Scientist: This site mixes greasy helix side chains with charged and polar groups, so how can an antibody cover the first while satisfying the second? The target is a DUF1330 domain-containing protein from Alteromonadales.

Target sequence: MIQIIALLYAGINGVEGLRAFESQVIPILREYNGTLISASYNANEPAGEPDEIHVIQFPSVESFEAYKNDDRIVNLSALKAKMIRKMDIYITTAFLQY

Starting antibody Fv: VH: EVQLEQSGAELMKPGASVKISCKATGYDFTQYEIEWIKQRPGHSLEWIGEIDSDKGTTYYNEKVKGKVTFTADASSNTAYMQLSSLTSEDSAVYYCARGFIVGGYWGQGTTLTVSS VL: DIELTQSPATLSVTPGDSVSLSCRASQSVLRFLHWYQQKSHESPRLLIKYGTESVSGIPSRFSGSGSGTDFTLSINSVETEDFGVYFCQQLAQAPYTFGGGTKLDIK

This is the structural model for those sequences.
């Protein structure tokens, strides 16, 4: 079990374009046993921060890689690059309880 | 309200060049692409390409490579398409549109007639 | 390039009939597909965005369905003002291609 923390920065067309793109690819997660745990943003719009933060869970890194290599997603790579200026990805494989 | 106003009809001779303008009002010009579309009489719509109104980055349909040049002037909220070395195959109505992802706004069209 | 095949090429109907127009993509475009209406001597008008989403100001008799490669525009109870040509456009991959269109003739 792993979690993916994605920091998303909108490209041209702003958050509307980001959300149009993400709404099409997020449903594909289920075909790879992935789950969107949360999608959130800071409504105060602080400068330099991501437009959205996604927490996604997969059974394994292999499942995450298979999702990224799905032809439907690969064929959208140019559109993704236009709609999402930057996406920072952090993979977590160990969990703490405080 | 969002509006795209295009320059008027053009009658040109083969071999000439023409520049079609598309003036945007009612929105922040730099937040959306400008798309260019060709429609020959009785034919479907053909995407020519797009320009990022902020960065000036262009993408051209391979079929029109070397034929068209896009520019944008953020200070006047105006995009331009220049067609060069005109032939009768360039006779068409040309549209500009605001970026298709957020969609819904087209110019009125500019008719180009290339005749000897 | 992604090809869009629209069918039928022409459809003649009586006002009050309900119709369905088909658009088929050569590869999956998910729901990155728009539908337009174009009347003679006018620019295209957006009817349906992202395969199924309604557009403000468009009569509710227009609806869209489908995803991936097979898309349908439905017009319930066609009105005389609905005559014209209908185009689909894919937005998944440049060049952003259009279908060949379906001409709707009103009897």
């Amino acid at each position: 079990m792993i979690q993916i923390i994605a920091l998303l920065y909108a490209g041209i067309n702003g958050v509307e374009g980001l959300r149009a793109f993400e709404s099409q690819v997020i449903p594909i997660l289920r075909e790879y046993n992935g789950t969107l745990i949360s999608a959130s943003y800071n409504a105060n719009e602080p400068a330099g921060e991501p437009d959205e933060i996604h927490v996604i869970q997969f059974p394994s890194v292999e499942s995450f890689e298979a999702y990224k290599n799905d032809d439907r997603i690969v064929n959208l790579s140019a559109l993704k690059a236009k709609m999402i200026r930057k996406m920072d990805i952090y993979i977590t494989t160990a969990f703490l309880q405080y | 309200e969002v509006q795209l106003e295009q320059s008027g009809a053009e009658l040109m001779k083969p071999g000439a060049s023409v520049k079609i303008s598309c003036k945007a009002t009612g929105y922040d010009f730099t937040q959306y692409e400008i798309e260019w579309i060709k429609q020959r009489p009785g034919h479907s719509l053909e995407w020519i390409g797009e320009i990022d109104s902020d960065k000036g980055t262009t993408y051209y349909n391979e079929k029109v490579k070397g034929k068209v040049t896009f520019t944008a002037d953020a200070s006047s909220n105006t995009a331009y398409m220049q067609l060069s070395s005109l032939t009768s195959e360039d006779s068409a109505v040309y549209y500009c549109a605001r970026g298709f992802i957020v969609g819904g706004y087209w110019g009125q069209g500019t008719t180009l007639t290339v005749s000897s | 390039d992604i090809e869009l095949t629209q069918s039928p090429a022409t459809l003649s109907v009586t006002p009050g009939d309900s119709v369905s127009l088909s658009c088929r993509a050569s590869q999956s475009v998910l729901r990155f597909l728009h539908w337009y209406q174009q009347k003679s001597h006018e620019s295209p008008r957006l009817l349906i965005k992202y395969g199924t989403e309604s557009v403000s100001g468009i009569p509710s008799r227009f609806s869209g369905s489908g995803s991936g490669t097979d898309f349908t525009l439905s017009i319930n109870s066609v009105e005389t003002e609905d005559f014209g040509v209908y185009f689909c456009q894919q937005l998944a991959q440049a060049p952003y291609t259009f279908g060949g269109g379906t001409k709707l003739d009103i009897k």

Colleague: All structures and outcomes here are computed predictions about the interface, not measurements. Numbering runs sequentially along each chain, and residues without a chain label are the target's.

Scientist: What does heavy-chain E33D do?

Colleague: In CDR-H1, heavy-chain Glu33 touches Ile12, hydrogen-bonds to Asn13 and forms a salt bridge with Lys82. The predicted effect is neutral. Aspartate keeps these partners, so a shorter acid apparently suffices. The parent sequence, our running best, stays.

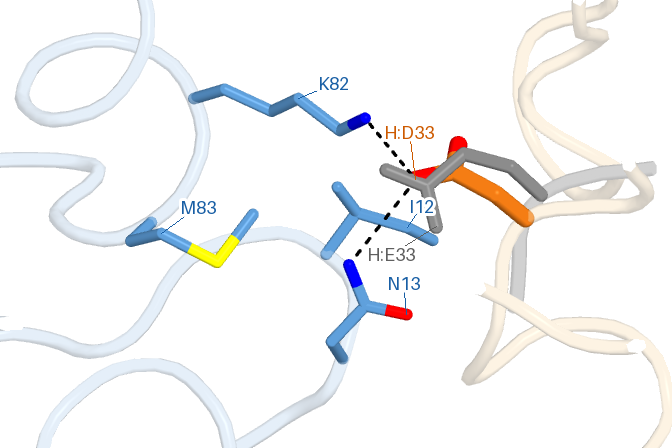
Heavy-chain E33D near Ile12, Asn13 and Lys82, with the old side chain gray, the new orange and target residues blue. Dashes in these pictures mark polar contacts in a single prediction; the text goes by what most predictions agree on, which may be fewer bonds.

Scientist: And heavy-chain D52S with light-chain F32H+A92V?

Colleague: Heavy-chain Asp52 touches Ile12. Light-chain Phe32 lies against Ala20, Phe21, Gln24, Leu76 and Leu79, while light-chain Ala92 grazes Asn75 and those leucines. The modelled interaction gets far weaker. No reliable pose emerges, so no swap can be singled out.

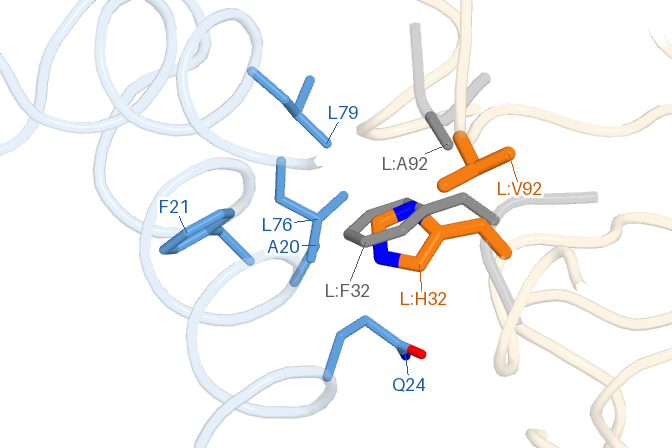
Light-chain F32H+A92V near Ala20, Phe21, Gln24, Leu76 and Leu79.

Scientist: What about light-chain F32L?

Colleague: Replacing that same CDR-L1 ring is predicted to boost binding, and this becomes the parent sequence. Leucine touches only Gln24 and Leu76, but hydrogen bonds appear from heavy-chain Tyr32 to Glu16 and from light-chain Arg31 to Ser23's backbone. A smaller hydrophobic residue may let the loops settle better.

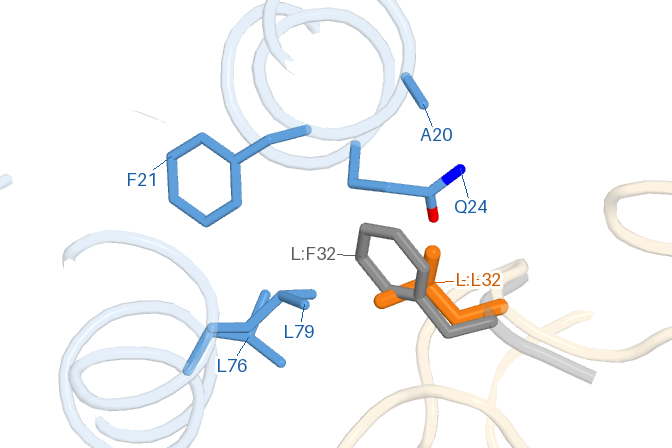
Light-chain F32L near Ala20, Phe21, Gln24, Leu76 and Leu79.

Scientist: Heavy-chain Q31K+I101V with light-chain R31K?

Colleague: Heavy-chain Gln31 bonds backbone to backbone with Asn13, and heavy-chain Ile101 meets Leu79 and Met83. Light-chain Arg31 has its Ser23 bond, and its backbone bonds to Gln24. The modelled interaction holds steady. Both lysines keep the bonds made by their own backbones, which need no particular side chain, though the Ser23 bond goes and valine reaches only Met83.

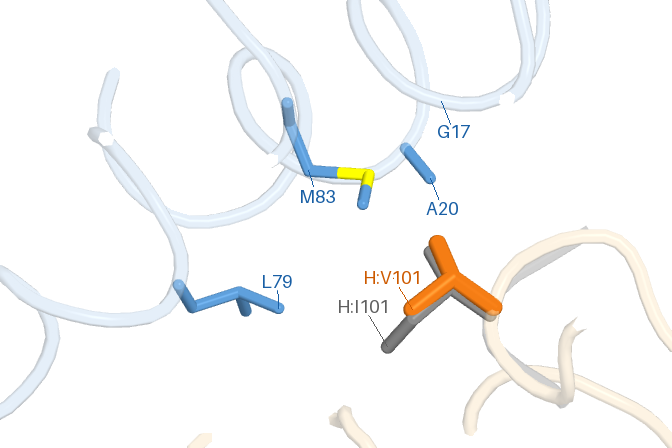
Heavy-chain I101V near Ala20, Leu79 and Met83.

Scientist: How does heavy-chain D52G fare?

Colleague: Removing the CDR-H2 side chain beside Ile12 leaves predicted binding about the same. Glycine makes no lasting contact, so that touch seems dispensable.

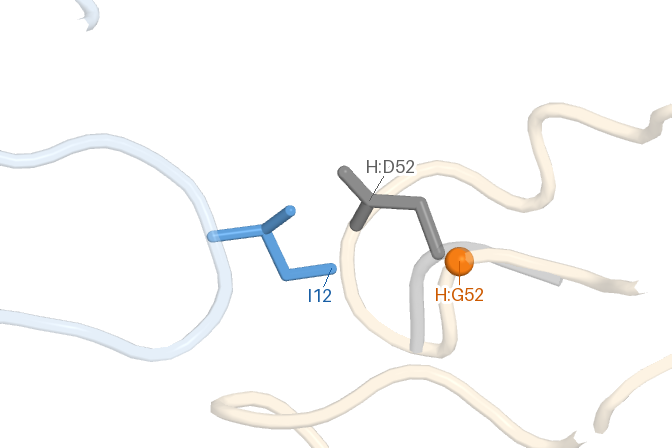
Heavy-chain D52G beside Ile12.

Scientist: And light-chain L30M+R31P+L91F?

Colleague: Light-chain Leu30 rests on Gln24, Ile28, Arg72 and Leu76, light-chain Arg31 bonds to Ser23 and Gln24, and light-chain Leu91 brushes Leu79. The predicted effect is strongly negative. Methionine keeps only Arg72 and Leu76, phenylalanine still just brushes Leu79, and proline makes neither bond. Light-chain Gln93 also loses its hydrogen bond to Asn75's backbone. Proline, lacking a backbone NH, is a plausible but unproven cause.

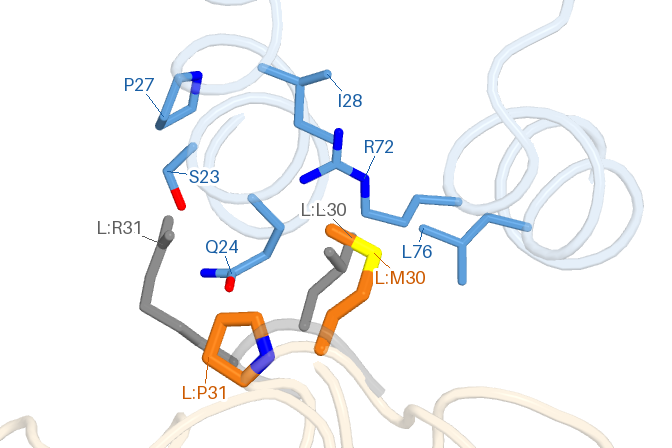
Light-chain L30M+R31P near Ser23, Gln24, Ile28, Arg72 and Leu76.

Scientist: What of heavy-chain T57D?

Colleague: Heavy-chain Thr57, in CDR-H2, has no stable target contact. Predicted binding hardly moves. Aspartate finds no partner either, although heavy-chain Glu33 now presses against Asn13.

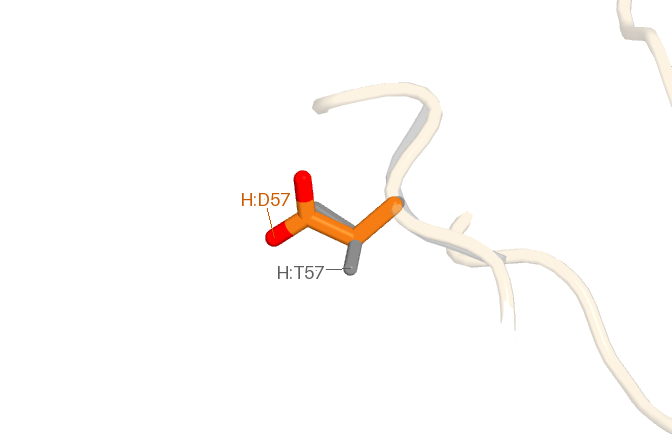
Heavy-chain T57D, with no target residue close enough to draw.

Scientist: And heavy-chain E33L?

Colleague: This replaces the acid that meets Ile12, Asn13 and Lys82. The predicted effect is neutral. Leucine lies against Ile12 and Asn13, bonding to the latter through its backbone, and heavy-chain Tyr59 now touches Lys82. That packing may offset the lost salt bridge, especially as heavy-chain Glu50 offers Lys82 another.

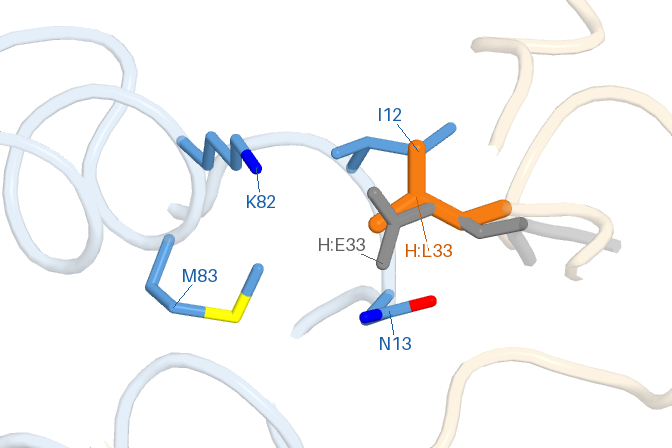
Heavy-chain E33L near Ile12, Asn13 and Lys82.

Scientist: Heavy-chain Q31K+S53P with light-chain R31K?

Colleague: Heavy-chain Gln31 bonds to Asn13, light-chain Arg31 to Ser23 and Gln24, and heavy-chain Ser53 has no steady partner. The modelled interaction gets stronger, making this the parent sequence. The lysines preserve the Asn13 and Gln24 bonds, and proline grazes Ile12. It may stiffen CDR-H2 helpfully, but no variant isolates it, and the contacts explain little.

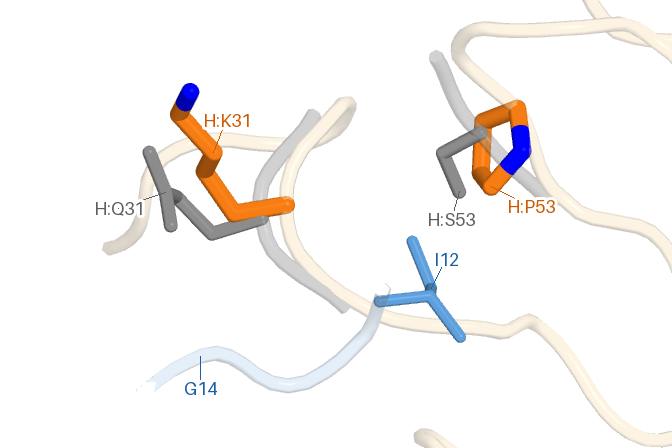
Heavy-chain Q31K+S53P near Ile12 and Gly14.

Scientist: What happens with light-chain V29P+L32D+Y50L?

Colleague: Light-chain Val29 skims Gln24, light-chain Leu32 touches Gln24 and Leu76, and light-chain Tyr50 covers Ala20. The combination is predicted to diminish binding sharply. The new leucine retains Ala20, proline loses contact, and aspartate bonds to Gln24 but leaves Leu76. The bonds from light-chain Lys31 to Gln24 and light-chain Gln93 to Asn75 vanish. Charge beside a greasy patch or a distorted CDR-L1 could be responsible.

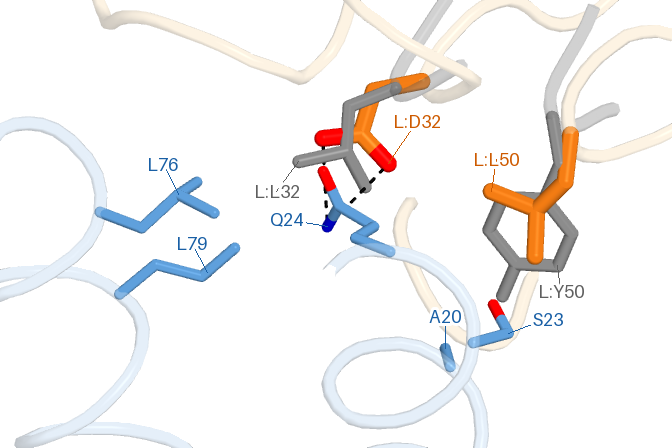
Light-chain L32D+Y50L near Ala20, Gln24, Leu76 and Leu79.

Scientist: And heavy-chain T57D on the present parent sequence?

Colleague: The threonine still has no partner, and the modelled interaction is again unchanged. Aspartate, too, seems out of reach.

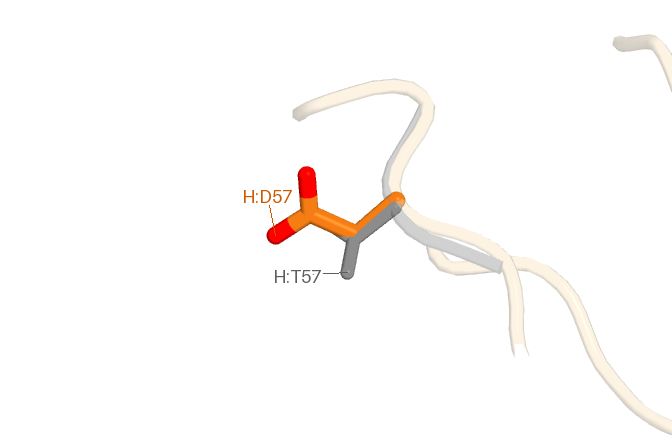
Heavy-chain T57D, with no target residue within drawing range.

Scientist: Does heavy-chain K55E matter?

Colleague: Heavy-chain Lys55, also in CDR-H2, holds nothing on the target. Reversing its charge has no clear predicted effect. Light-chain Leu32 gains a backbone bond to Gln24, but the glutamate remains unengaged.

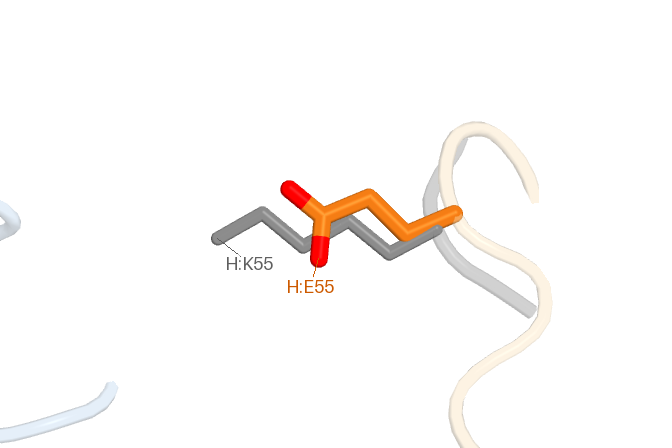
Heavy-chain K55E, with no target residue near enough to show.

Scientist: What about heavy-chain V102T?

Colleague: Heavy-chain Val102, in CDR-H3, sits against Glu16. Predicted binding stays level. Threonine touches Asn13 and Glu16, probably fitting because it matches valine's shape. A salt bridge from heavy-chain Arg98 to Glu16 appears without evident benefit.

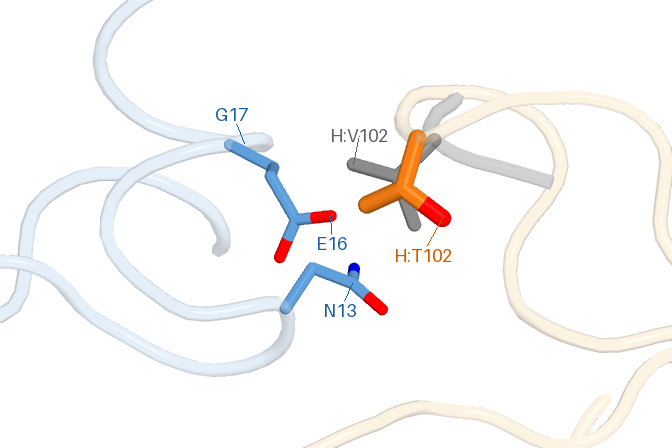
Heavy-chain V102T near Asn13, Glu16 and Gly17.

Scientist: And heavy-chain V102Y?

Colleague: Exchanging that valine beside Glu16 for tyrosine makes the modelled interaction weaker. The ring finds no stable contact, and light-chain Gln93 loses Asn75. Its bulk may shift the pose.

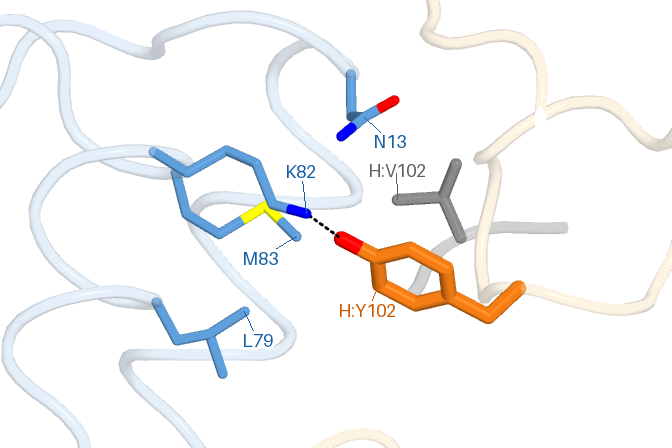
Heavy-chain V102Y near Asn13, Leu79, Lys82 and Met83, with the old binder laid onto the new pose.

Scientist: How about heavy-chain T30F?

Colleague: Heavy-chain Thr30, in CDR-H1, only skims Ile12. The predicted effect is negligible. Phenylalanine does likewise, presumably too peripheral to bury its ring.

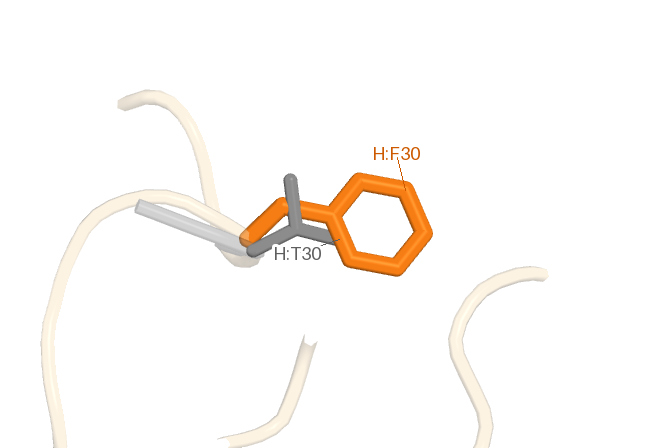
Heavy-chain T30F, with no target residue close enough to draw.

Scientist: And heavy-chain I101W?

Colleague: In CDR-H3, heavy-chain Ile101 now touches Asn13, Ala20 and Met83. The swap is predicted to boost binding and joins the parent sequence. Tryptophan gives up Asn13 but spans Ala20, Leu79, Lys82 and Met83. Its broad ring likely covers hydrophobic surface that isoleucine leaves exposed.

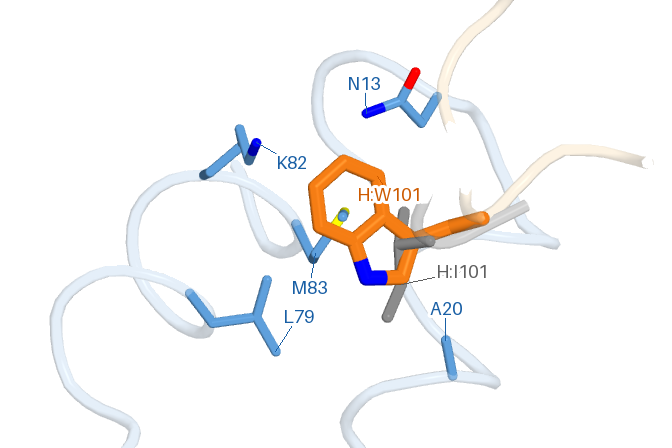
Heavy-chain I101W near Asn13, Ala20, Leu79, Lys82 and Met83.

Scientist: What does light-chain V29L do?

Colleague: Light-chain Val29 lightly brushes Gln24. The modelled interaction is about as strong afterward, and leucine makes the same faint contact. Changes elsewhere may cancel: light-chain Leu30 trades Leu76 for Ile28, light-chain Leu32 gains Leu79, and light-chain Gln93 releases Asn75.

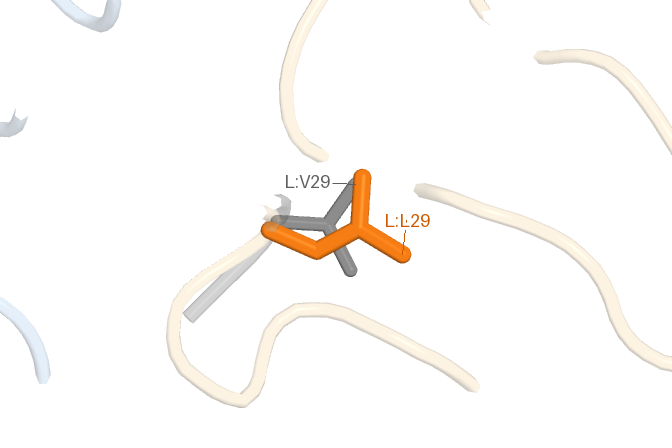
Light-chain V29L, with no target residue within drawing range.

Scientist: And heavy-chain W101V with light-chain S54L+V55E?

Colleague: Heavy-chain Trp101 spans Ala20, Leu79, Lys82 and Met83, while light-chain Ser54 and Val55, in CDR-L2, have no steady partners. The predicted effect is negative. Valine reaches only Met83 and the light-chain replacements remain unengaged, so losing the ring is the likeliest cause, though it is not isolated.

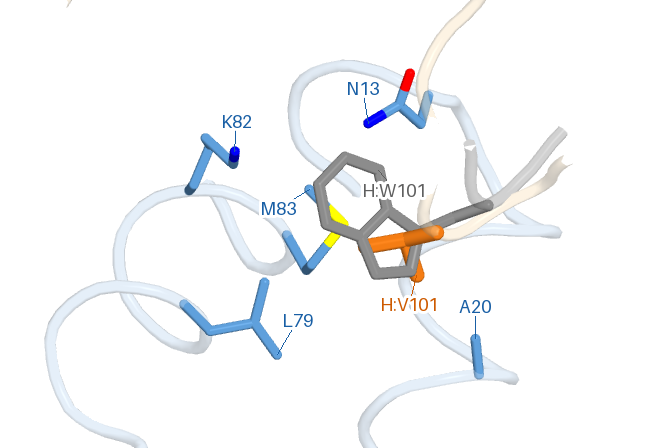
Heavy-chain W101V near Ala20, Leu79, Lys82 and Met83.

Scientist: Which design comes out best overall?

Colleague: The one carrying heavy-chain Q31K+S53P+I101W and light-chain R31K+F32L. Its modelled interaction is far stronger than the starting design's, and the predicted interface is confident.

Final sequence: VH: EVQLEQSGAELMKPGASVKISCKATGYDFTKYEIEWIKQRPGHSLEWIGEIDPDKGTTYYNEKVKGKVTFTADASSNTAYMQLSSLTSEDSAVYYCARGFWVGGYWGQGTTLTVSS VL: DIELTQSPATLSVTPGDSVSLSCRASQSVLKLLHWYQQKSHESPRLLIKYGTESVSGIPSRFSGSGSGTDFTLSINSVETEDFGVYFCQQLAQAPYTFGGGTKLDIK

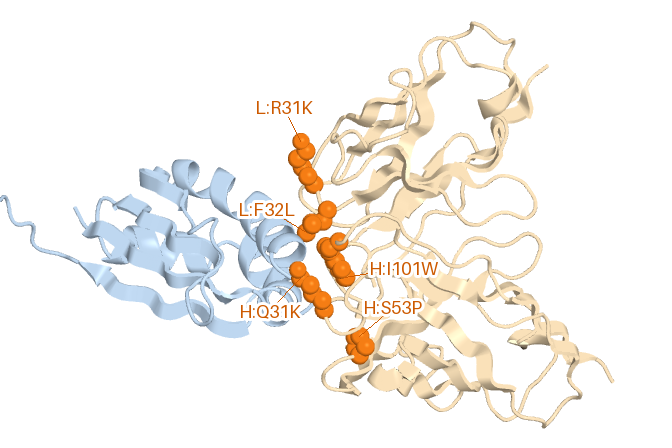
The final complex, target pale blue and binder pale orange, with side chains that differ from the start as orange spheres.

Scientist: So what does this target want from a binder?

Colleague: The predictions favor a broad aromatic at heavy-chain 101, over Ala20, Leu79, Lys82 and Met83, beside a small residue, valine or threonine, at heavy-chain 102. On the Gln24 and Leu76 face, they favor leucine over phenylalanine at light-chain 32, with light-chain Leu30 alongside.

Polar contacts complete the modelled interface. The backbones of heavy-chain 31 and light-chain 31 bond to Asn13 and Gln24, heavy-chain Tyr32 to Glu16, and light-chain Gln93 to Asn75. Lys82 meets heavy-chain Glu33 and Glu50 and light-chain Tyr96, although heavy-chain 33 also accepts aspartate or leucine. Added charge at heavy-chain 55 or 57 brings no predicted gain.

The predictions argue against tyrosine at heavy-chain 102. More tentatively, since these swaps come only in combinations, they discourage shrinking heavy-chain Trp101, placing proline in CDR-L1, and putting histidine or aspartate at light-chain 32.